Q: What surface does the binder cover on this target, a DUF4367 domain-containing protein from Clostridium?

The target sequence is: MNVSKSNEKSESNDNLDNSFGLEHSGFFIQECKIIEEVEDIINLKIDTVKVLPRGFNISNISVISNEIIQIEYSNGEDNITFRAGKDIDNISGDYNIYKIKNDVKVNGIDVDLEGNNEKVFNLAGWKKESISYSISATNGIDEDEMLNMIKSIV

The starting minibinder, 87 residues long, is: MRSVEEVLKEAKELAENLDEEYKEFILEILEKPAKKGDVIALLAILELLEIAEKHGPEVFREALNKIKESKNLDYVEMDRIFQKAAR

Co-folded model of the target and the binder:
Amino acid sequence: MNVSKSNEKSESNDNLDNSFGLEHSGFFIQECKIIEEVEDIINLKIDTVKVLPRGFNISNISVISNEIIQIEYSNGEDNITFRAGKDIDNISGDYNIYKIKNDVKVNGIDVDLEGNNEKVFNLAGWKKESISYSISATNGIDEDEMLNMIKSIV
Amino acid sequence: MRSVEEVLKEAKELAENLDEEYKEFILEILEKPAKKGDVIALLAILELLEIAEKHGPEVFREALNKIKESKNLDYVEMDRIFQKAAR
Repeated sequence: MNVSKSNEKSESNDNLDNSFGLEHSGFFIQECKIIEEVEDIINLKIDTVKVLPRGFNISNISVISNEIIQIEYSNGEDNITFRAGKDIDNISGDYNIYKIKNDVKVNGIDVDLEGNNEKVFNLAGWKKESISYSISATNGIDEDEMLNMIKSIV
Repeated sequence: MRSVEEVLKEAKELAENLDEEYKEFILEILEKPAKKGDVIALLAILELLEIAEKHGPEVFREALNKIKESKNLDYVEMDRIFQKAAR
């Protein structure tokens, strides 16, 4: 078991089962080959992105700490990251401060958009049926492209 | 699962091994996840610090600079930058 007791820091005096993902106290990323593997690990069926900006394809599928599904897309130059997890605040893990915040409604779902330039957004977030979702991109995504991606999920 | 207080304490102790400007940066990025109780984000930052301690903090100077300059505080992306530097 790798879940440590709250003692002095260094050596893990962990005496819990380390095969139980829910009780793992560490940060780790588990890469998967297909989406079904991540859904099996977290025991959750999620809606995933079905429409991508031109040239983007899946580049990585993973699970973060047995709780968060992560799918990365790349066109060779830029990266787009999709995350989903059950009832997780700030699912994106993005704590940057963005200058522009817009709230929009997509297919009846309230979506928060954030970015530093008009009509170009680095982060989108929403929640549906206790599942938190985010789409993020370091270099930003045009508003229309972001909305198309979100519409394909919701 | 470990408490916010436990993880934060460990992260601060390891940050002492960094040059002052990087220590200040680490303390800054811990603040918001800690206030929000985001243990996964805190653990991700702790992992960075453990990697730096294991390999020598100076080995990661370029990685830390990249993270500071990128204005991207996504802790998963930061972890990947560190993992590449550790190879």

A: It covers several strands and their neighbouring loops. The target's strands offer hydrophobic I29, I64 and I68 alongside charged E67, E72 and R83, while its loops supply S25, G26 and the aromatic rings of F27 and Y95. All the structures and binding effects discussed here are computed predictions rather than measurements.

Q: Binder L73 sits in a loop and rests against target Y95. Say L73D is engineered in. Is the prediction a gain, a loss, or no real change in binding?

A: A large loss, so the starting design remains the parent sequence, the best so far and the base for further substitutions. The variant cannot be placed reliably on the target, leaving its contacts unknown. Aspartate is short and charged, and probably a poor replacement for leucine against an aromatic ring.

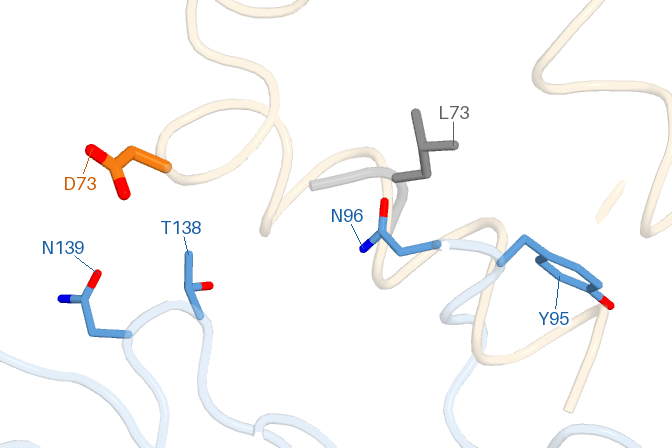
L73D laid onto the earlier design's pose near target Y95, N96 and T138, with the old side chain gray, the new one orange and target residues blue. Dashes in these pictures mark polar contacts in a single prediction; a bond that most other predictions lack is treated as absent in the text.

Q: K32, in binder helix 2, lies against target Y95 and I97. Does K32R help or hurt?

A: It is predicted to help, and joins the parent sequence. Arginine keeps the I97 contact and hydrogen-bonds to the backbone of Y95. Binder K36 now meets target N90, and binder L73 gains a backbone-to-backbone hydrogen bond with Y95, though binder K71 loses its bond to target N96. Arginine's longer reach and additional donors may help secure this target loop.

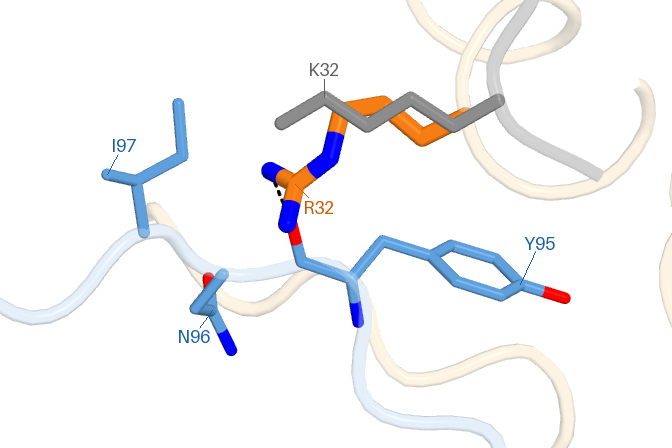
K32R beside target Y95, N96 and I97.

Q: L43, in binder helix 3, touches target G26 and hydrogen-bonds through its backbone to target S25. Does L43K weaken or strengthen the binder's grip?

A: It weakens the predicted grip and is dropped. Lysine only grazes target F27. Despite some new packing elsewhere, binder L73 loses its backbone bonds to target Y95 and N96, and binder K36 leaves target N90. In this parent sequence, the cost may come from a shift in how the binder sits.

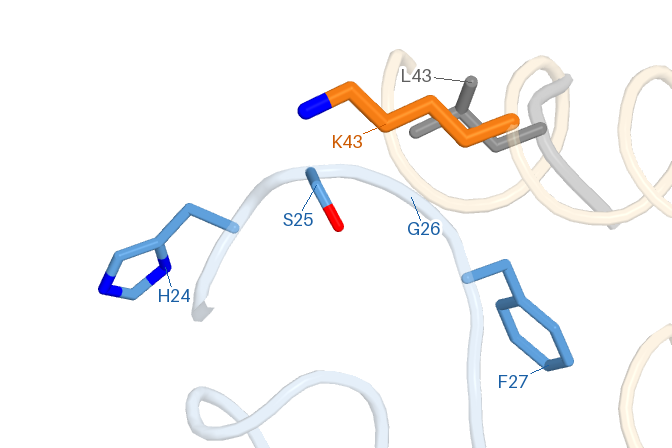
L43K with target S25, G26 and F27.

Q: R80, in binder helix 5, forms a salt bridge with target E72. Does R80E improve complementarity at the interface?

A: No, predicted binding becomes far worse. Glutamate finds no stable contact with the target. Reversing the charge removes the salt bridge, the likely cause, and may add repulsion from E72.

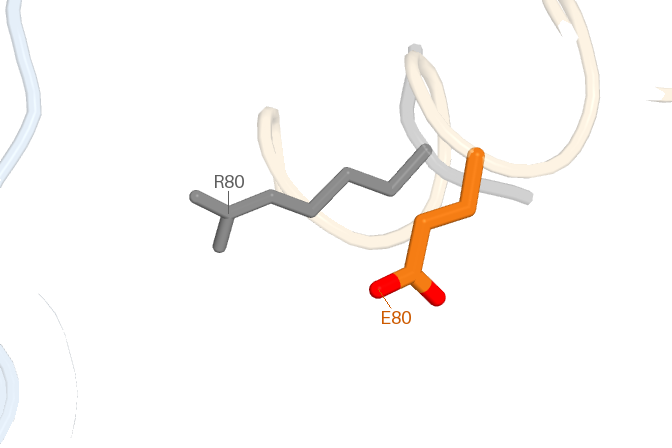
R80E, with the old binder laid onto the new pose and no target residue near enough to draw.

Q: Can R80A, which puts a small neutral residue in place of that partner of target E72, be regarded as beneficial for engaging the target?

A: No, it is predicted to be highly detrimental. Alanine makes no lasting contact, and binder K36 again comes away from target N90. Since alanine brings no repelling charge, losing arginine and its salt bridge seems enough to do serious damage.

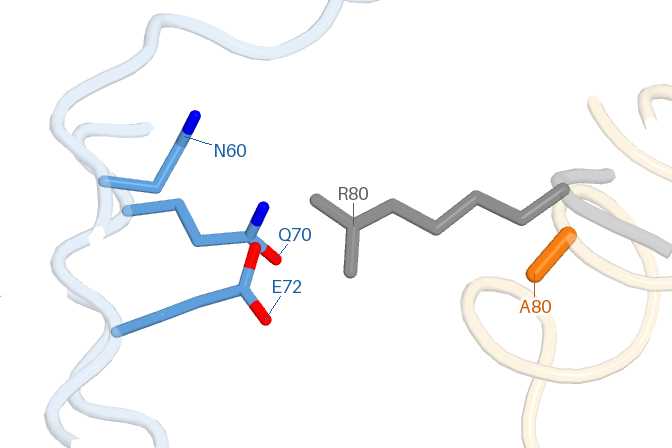
R80A near target N60, Q70 and E72.

Q: Binder loop residue D74 makes a salt bridge with target R83. Suppose D74K goes in: gain, loss, or no real change?

A: A large predicted loss. Lysine lies against target D94 and hydrogen-bonds to target S136, while target R83 gains a hydrogen bond from binder Y75 and loses touch with binder V76. The new contacts apparently cannot make up for replacing an attractive charge pair with two positive side chains.

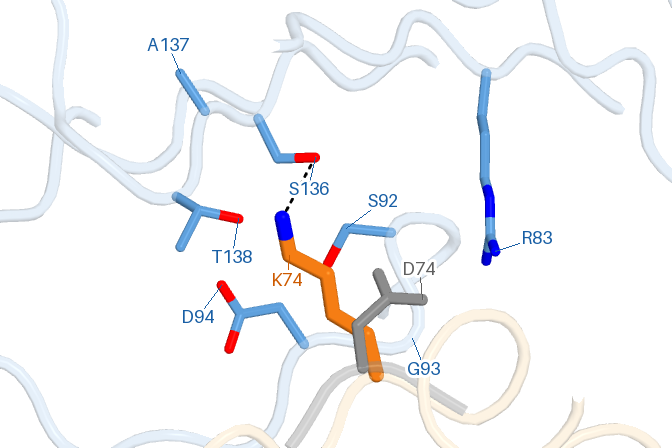
D74K among target R83, D94 and S136.

Q: Back at binder R80, which pairs with target E72, does R80H help or hurt?

A: It hurts predicted binding, so arginine stays. Histidine holds no steady position against the target. It is shorter and mostly uncharged at neutral pH, so it probably lacks both the reach and the charge for the salt bridge.

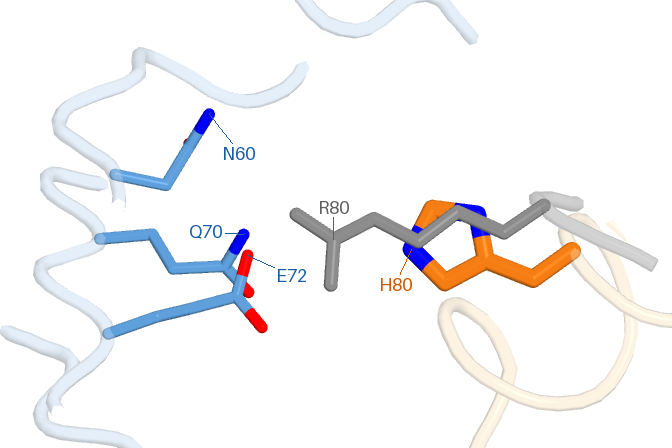
R80H with target N60, Q70 and E72.

Q: Binder L43 still touches target G26 and bonds to target S25. Is the grip weaker or stronger with L43M?

A: Neither, the modelled grip is essentially unchanged, and leucine is retained. Methionine settles against target G26 and F27. One hydrophobic side chain seems able to stand in for another here without adding anything.

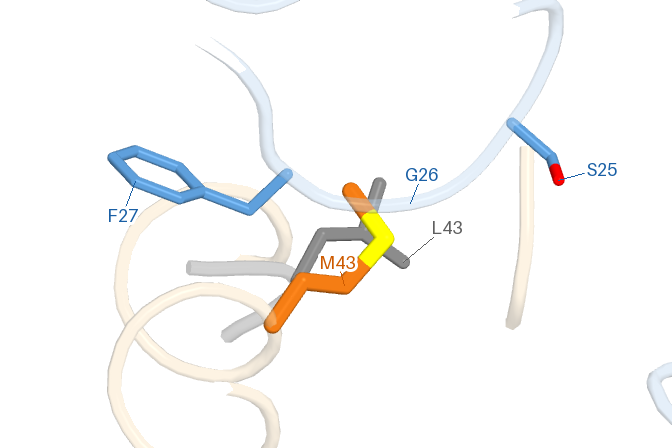
L43M beside target S25, G26 and F27.

Q: E47, in binder helix 3, hydrogen-bonds to target S25. Does E47R make the two surfaces more complementary?

A: No, computed binding is about the same, and the parent sequence keeps glutamate. Arginine leans on target F27 instead of bonding to S25, so the contact gained may roughly offset the one lost.

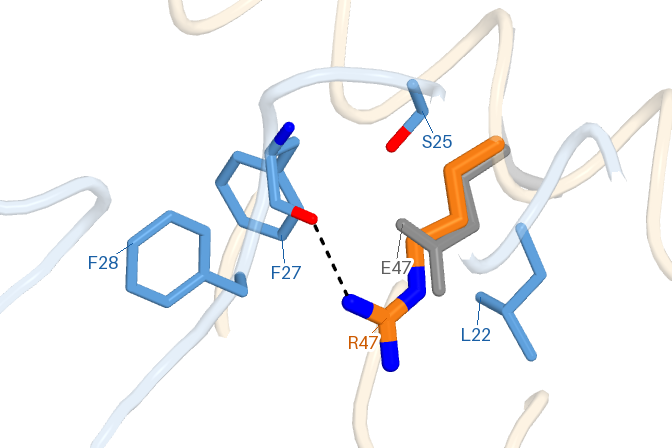
E47R near target L22, S25, F27 and F28.

Q: Binder L73 rests its side chain on target Y95, while its backbone bonds to target Y95 and N96. Can L73G be considered beneficial?

A: No, it is expected to be very detrimental. Glycine keeps only the bond to N96. Binder I40 also loses target E67, and binder Y75 loses target I64. Together with L73D, this suggests that leucine's hydrophobic bulk both covers the tyrosine ring and steadies the binder loop for backbone pairing.

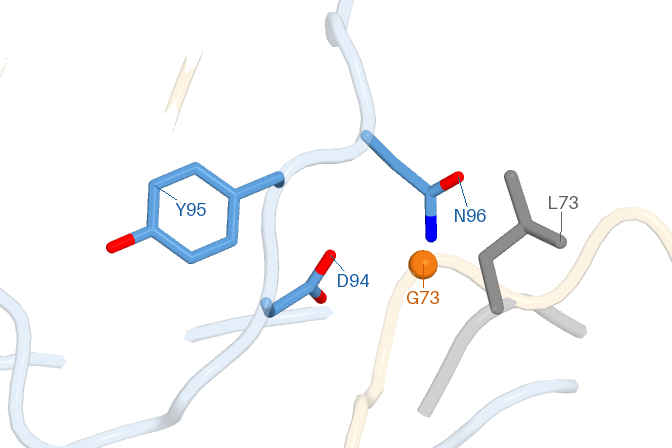
L73G alongside target D94, Y95 and N96.

Q: Its neighbour in the binder loop, N72, only brushes target N96 and T138. Say N72L is introduced. Gain, loss, or no real change?

A: A predicted loss, so it is not kept. Leucine makes only faint contact with N96, while binder K36 and I40 lose their packing on target N90 and I68, respectively. The local contacts do not explain the result, though asparagine may better suit the loop's shape.

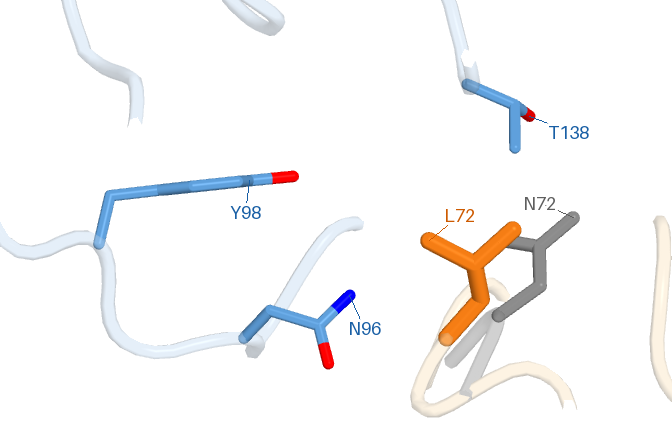
N72L near target N96, Y98 and T138.

Q: E50, in binder helix 3, scarcely reaches target S25. Does E50F help or hurt?

A: It helps in the prediction, and the parent sequence becomes K32R+E50F. Phenylalanine lies across target E23, H24 and S25. Binder L46 now touches S25 and binder E47 bonds to its backbone, although binder L43 loses target G26. The ring probably gives this loop a broad surface to rest on, and removing a negative charge near target E23 may also contribute.

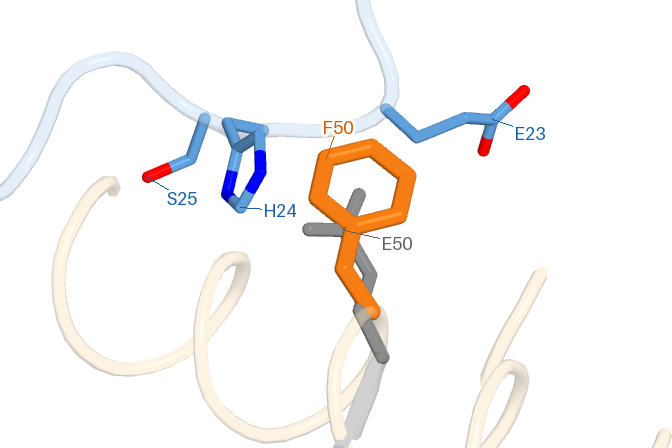
E50F with target E23, H24 and S25.

Q: Binder R32 now lies against target Y95 and hydrogen-bonds to its backbone. Does R32W weaken or strengthen the hold on the target?

A: It weakens the predicted hold, and arginine remains. Tryptophan still touches Y95 but lacks the hydrogen bond, and binder K36 and D38 lose their contacts with target N90. Lysine also offered packing alone, which suggests that the bond to the target backbone is arginine's advantage.

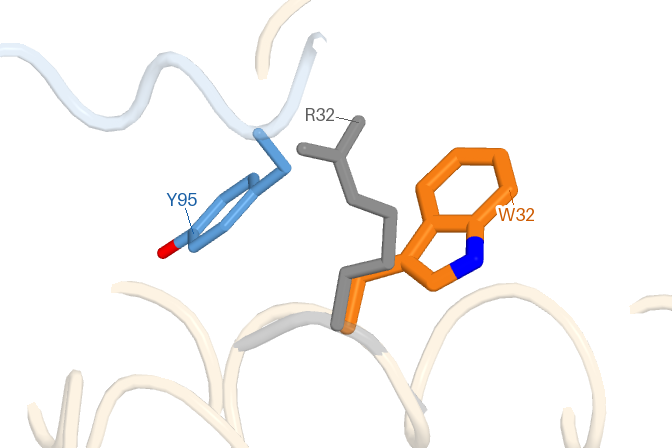
R32W beside target Y95, with the old binder laid onto the new pose.

Q: In the current parent sequence, binder L43 both touches target S25 and bonds to it through the backbone. Does L43K improve complementarity in this setting?

A: No, predicted binding is essentially unchanged, so leucine stays. Lysine preserves both interactions with S25, although binder K36 loses its packing on target N90. The same substitution was harmful before E50F, so binder F50 may steady the helix enough to tolerate it. A substitution's effect can depend on the sequence around it.

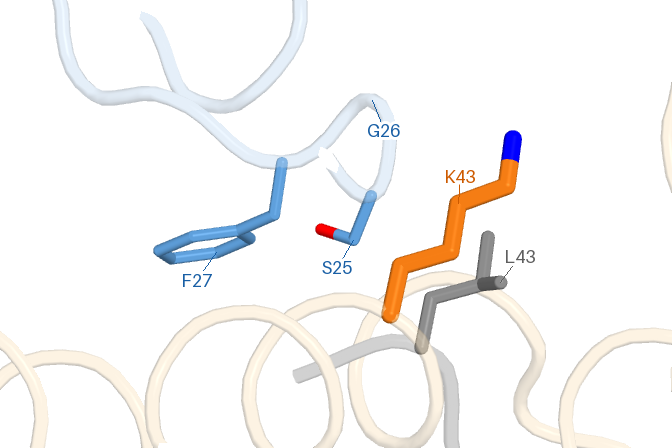
L43K near target S25, G26 and F27.

Q: V76, in binder helix 5, nestles against target I29, I64 and R83. Does V76I count as beneficial for engagement?

A: No, it is modelled as detrimental and is set aside. Isoleucine keeps those partners and adds target F27, but binder K36 and D38 part from target N90. The extra bulk may nudge the binder out of position, so that a new local contact costs others farther away.

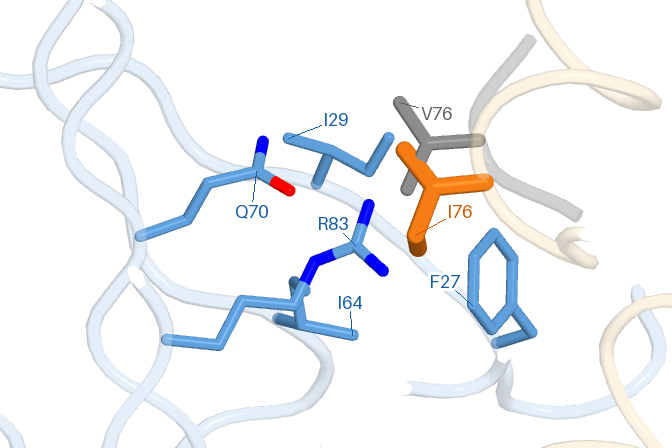
V76I among target F27, I29, I64 and R83.

Q: Binder F50 covers target E23, H24 and S25. Say F50H is built in. Does binding gain, lose, or hardly change?

A: No real change is predicted, and phenylalanine is kept. Histidine covers the same stretch, suggesting that a flat, largely uncharged ring matters more here than strong hydrophobicity.

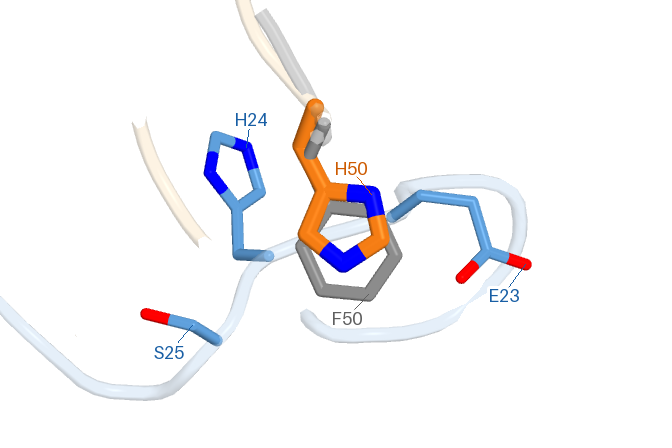
F50H beside target E23, H24 and S25.

Q: A41, in binder helix 3, makes only glancing contact with target Y95. Does A41G help or hurt?

A: It helps predicted binding and enters the parent sequence. Glycine also just skims Y95, so the changes lie elsewhere. Binder Y75 gains packing on target R83 and Y95, and binder I40 trades target E67 and I68 for I88. Removing the methyl group may let the binder settle differently, outweighing glycine's usual cost in a helix.

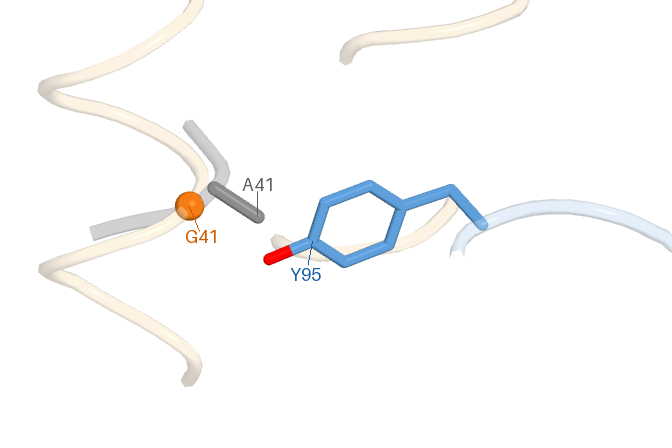
A41G next to target Y95.

Q: Which design is best overall?

A: K32R+A41G+E50F, which is predicted to bind far better than the starting design and has a confidently modelled interface.

Its sequence is: MRSVEEVLKEAKELAENLDEEYKEFILEILERPAKKGDVIGLLAILELLFIAEKHGPEVFREALNKIKESKNLDYVEMDRIFQKAAR

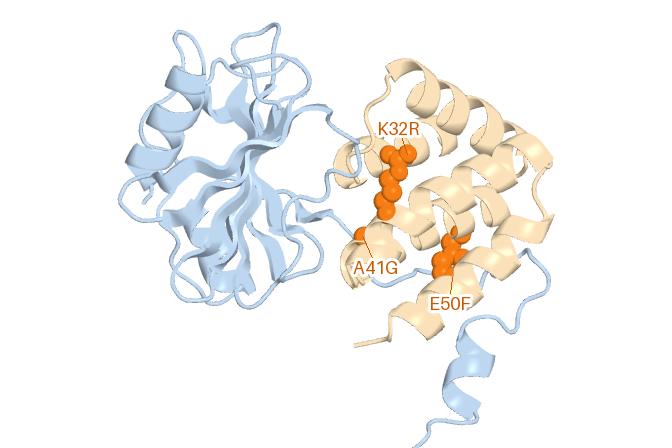
The whole final complex, with the target pale blue, the binder pale orange and the substitutions K32R+A41G+E50F as orange spheres.

Q: What does this target want from a binder?

A: The predictions favor a hold on the target's Y95 loop that combines packing with hydrogen bonds to its backbone. That means leucine at binder position 73 and arginine at 32, supported by binder P33, D38 and Y75. On the strands they favor opposite charges, binder D74 for target R83 and binder R80 for target E72, with a compact valine at binder position 76 against target I29 and I64.

Along binder helix 3, they favor a ring at position 50, either phenylalanine or histidine, to cover target E23 to S25, and glycine over alanine at 41. Binder I40 and A44 rest on target F27, though no variant tests them. Binder position 47 tolerates arginine and 43 tolerates methionine, while lysine at 43 is tolerated only once F50 is present.

The predictions argue most strongly against breaking either salt bridge or removing the hydrophobic side chain at binder position 73. They also disfavor tryptophan at binder position 32, leucine at 72 and isoleucine at 76, where added hydrophobic bulk comes with lost contact at target N90.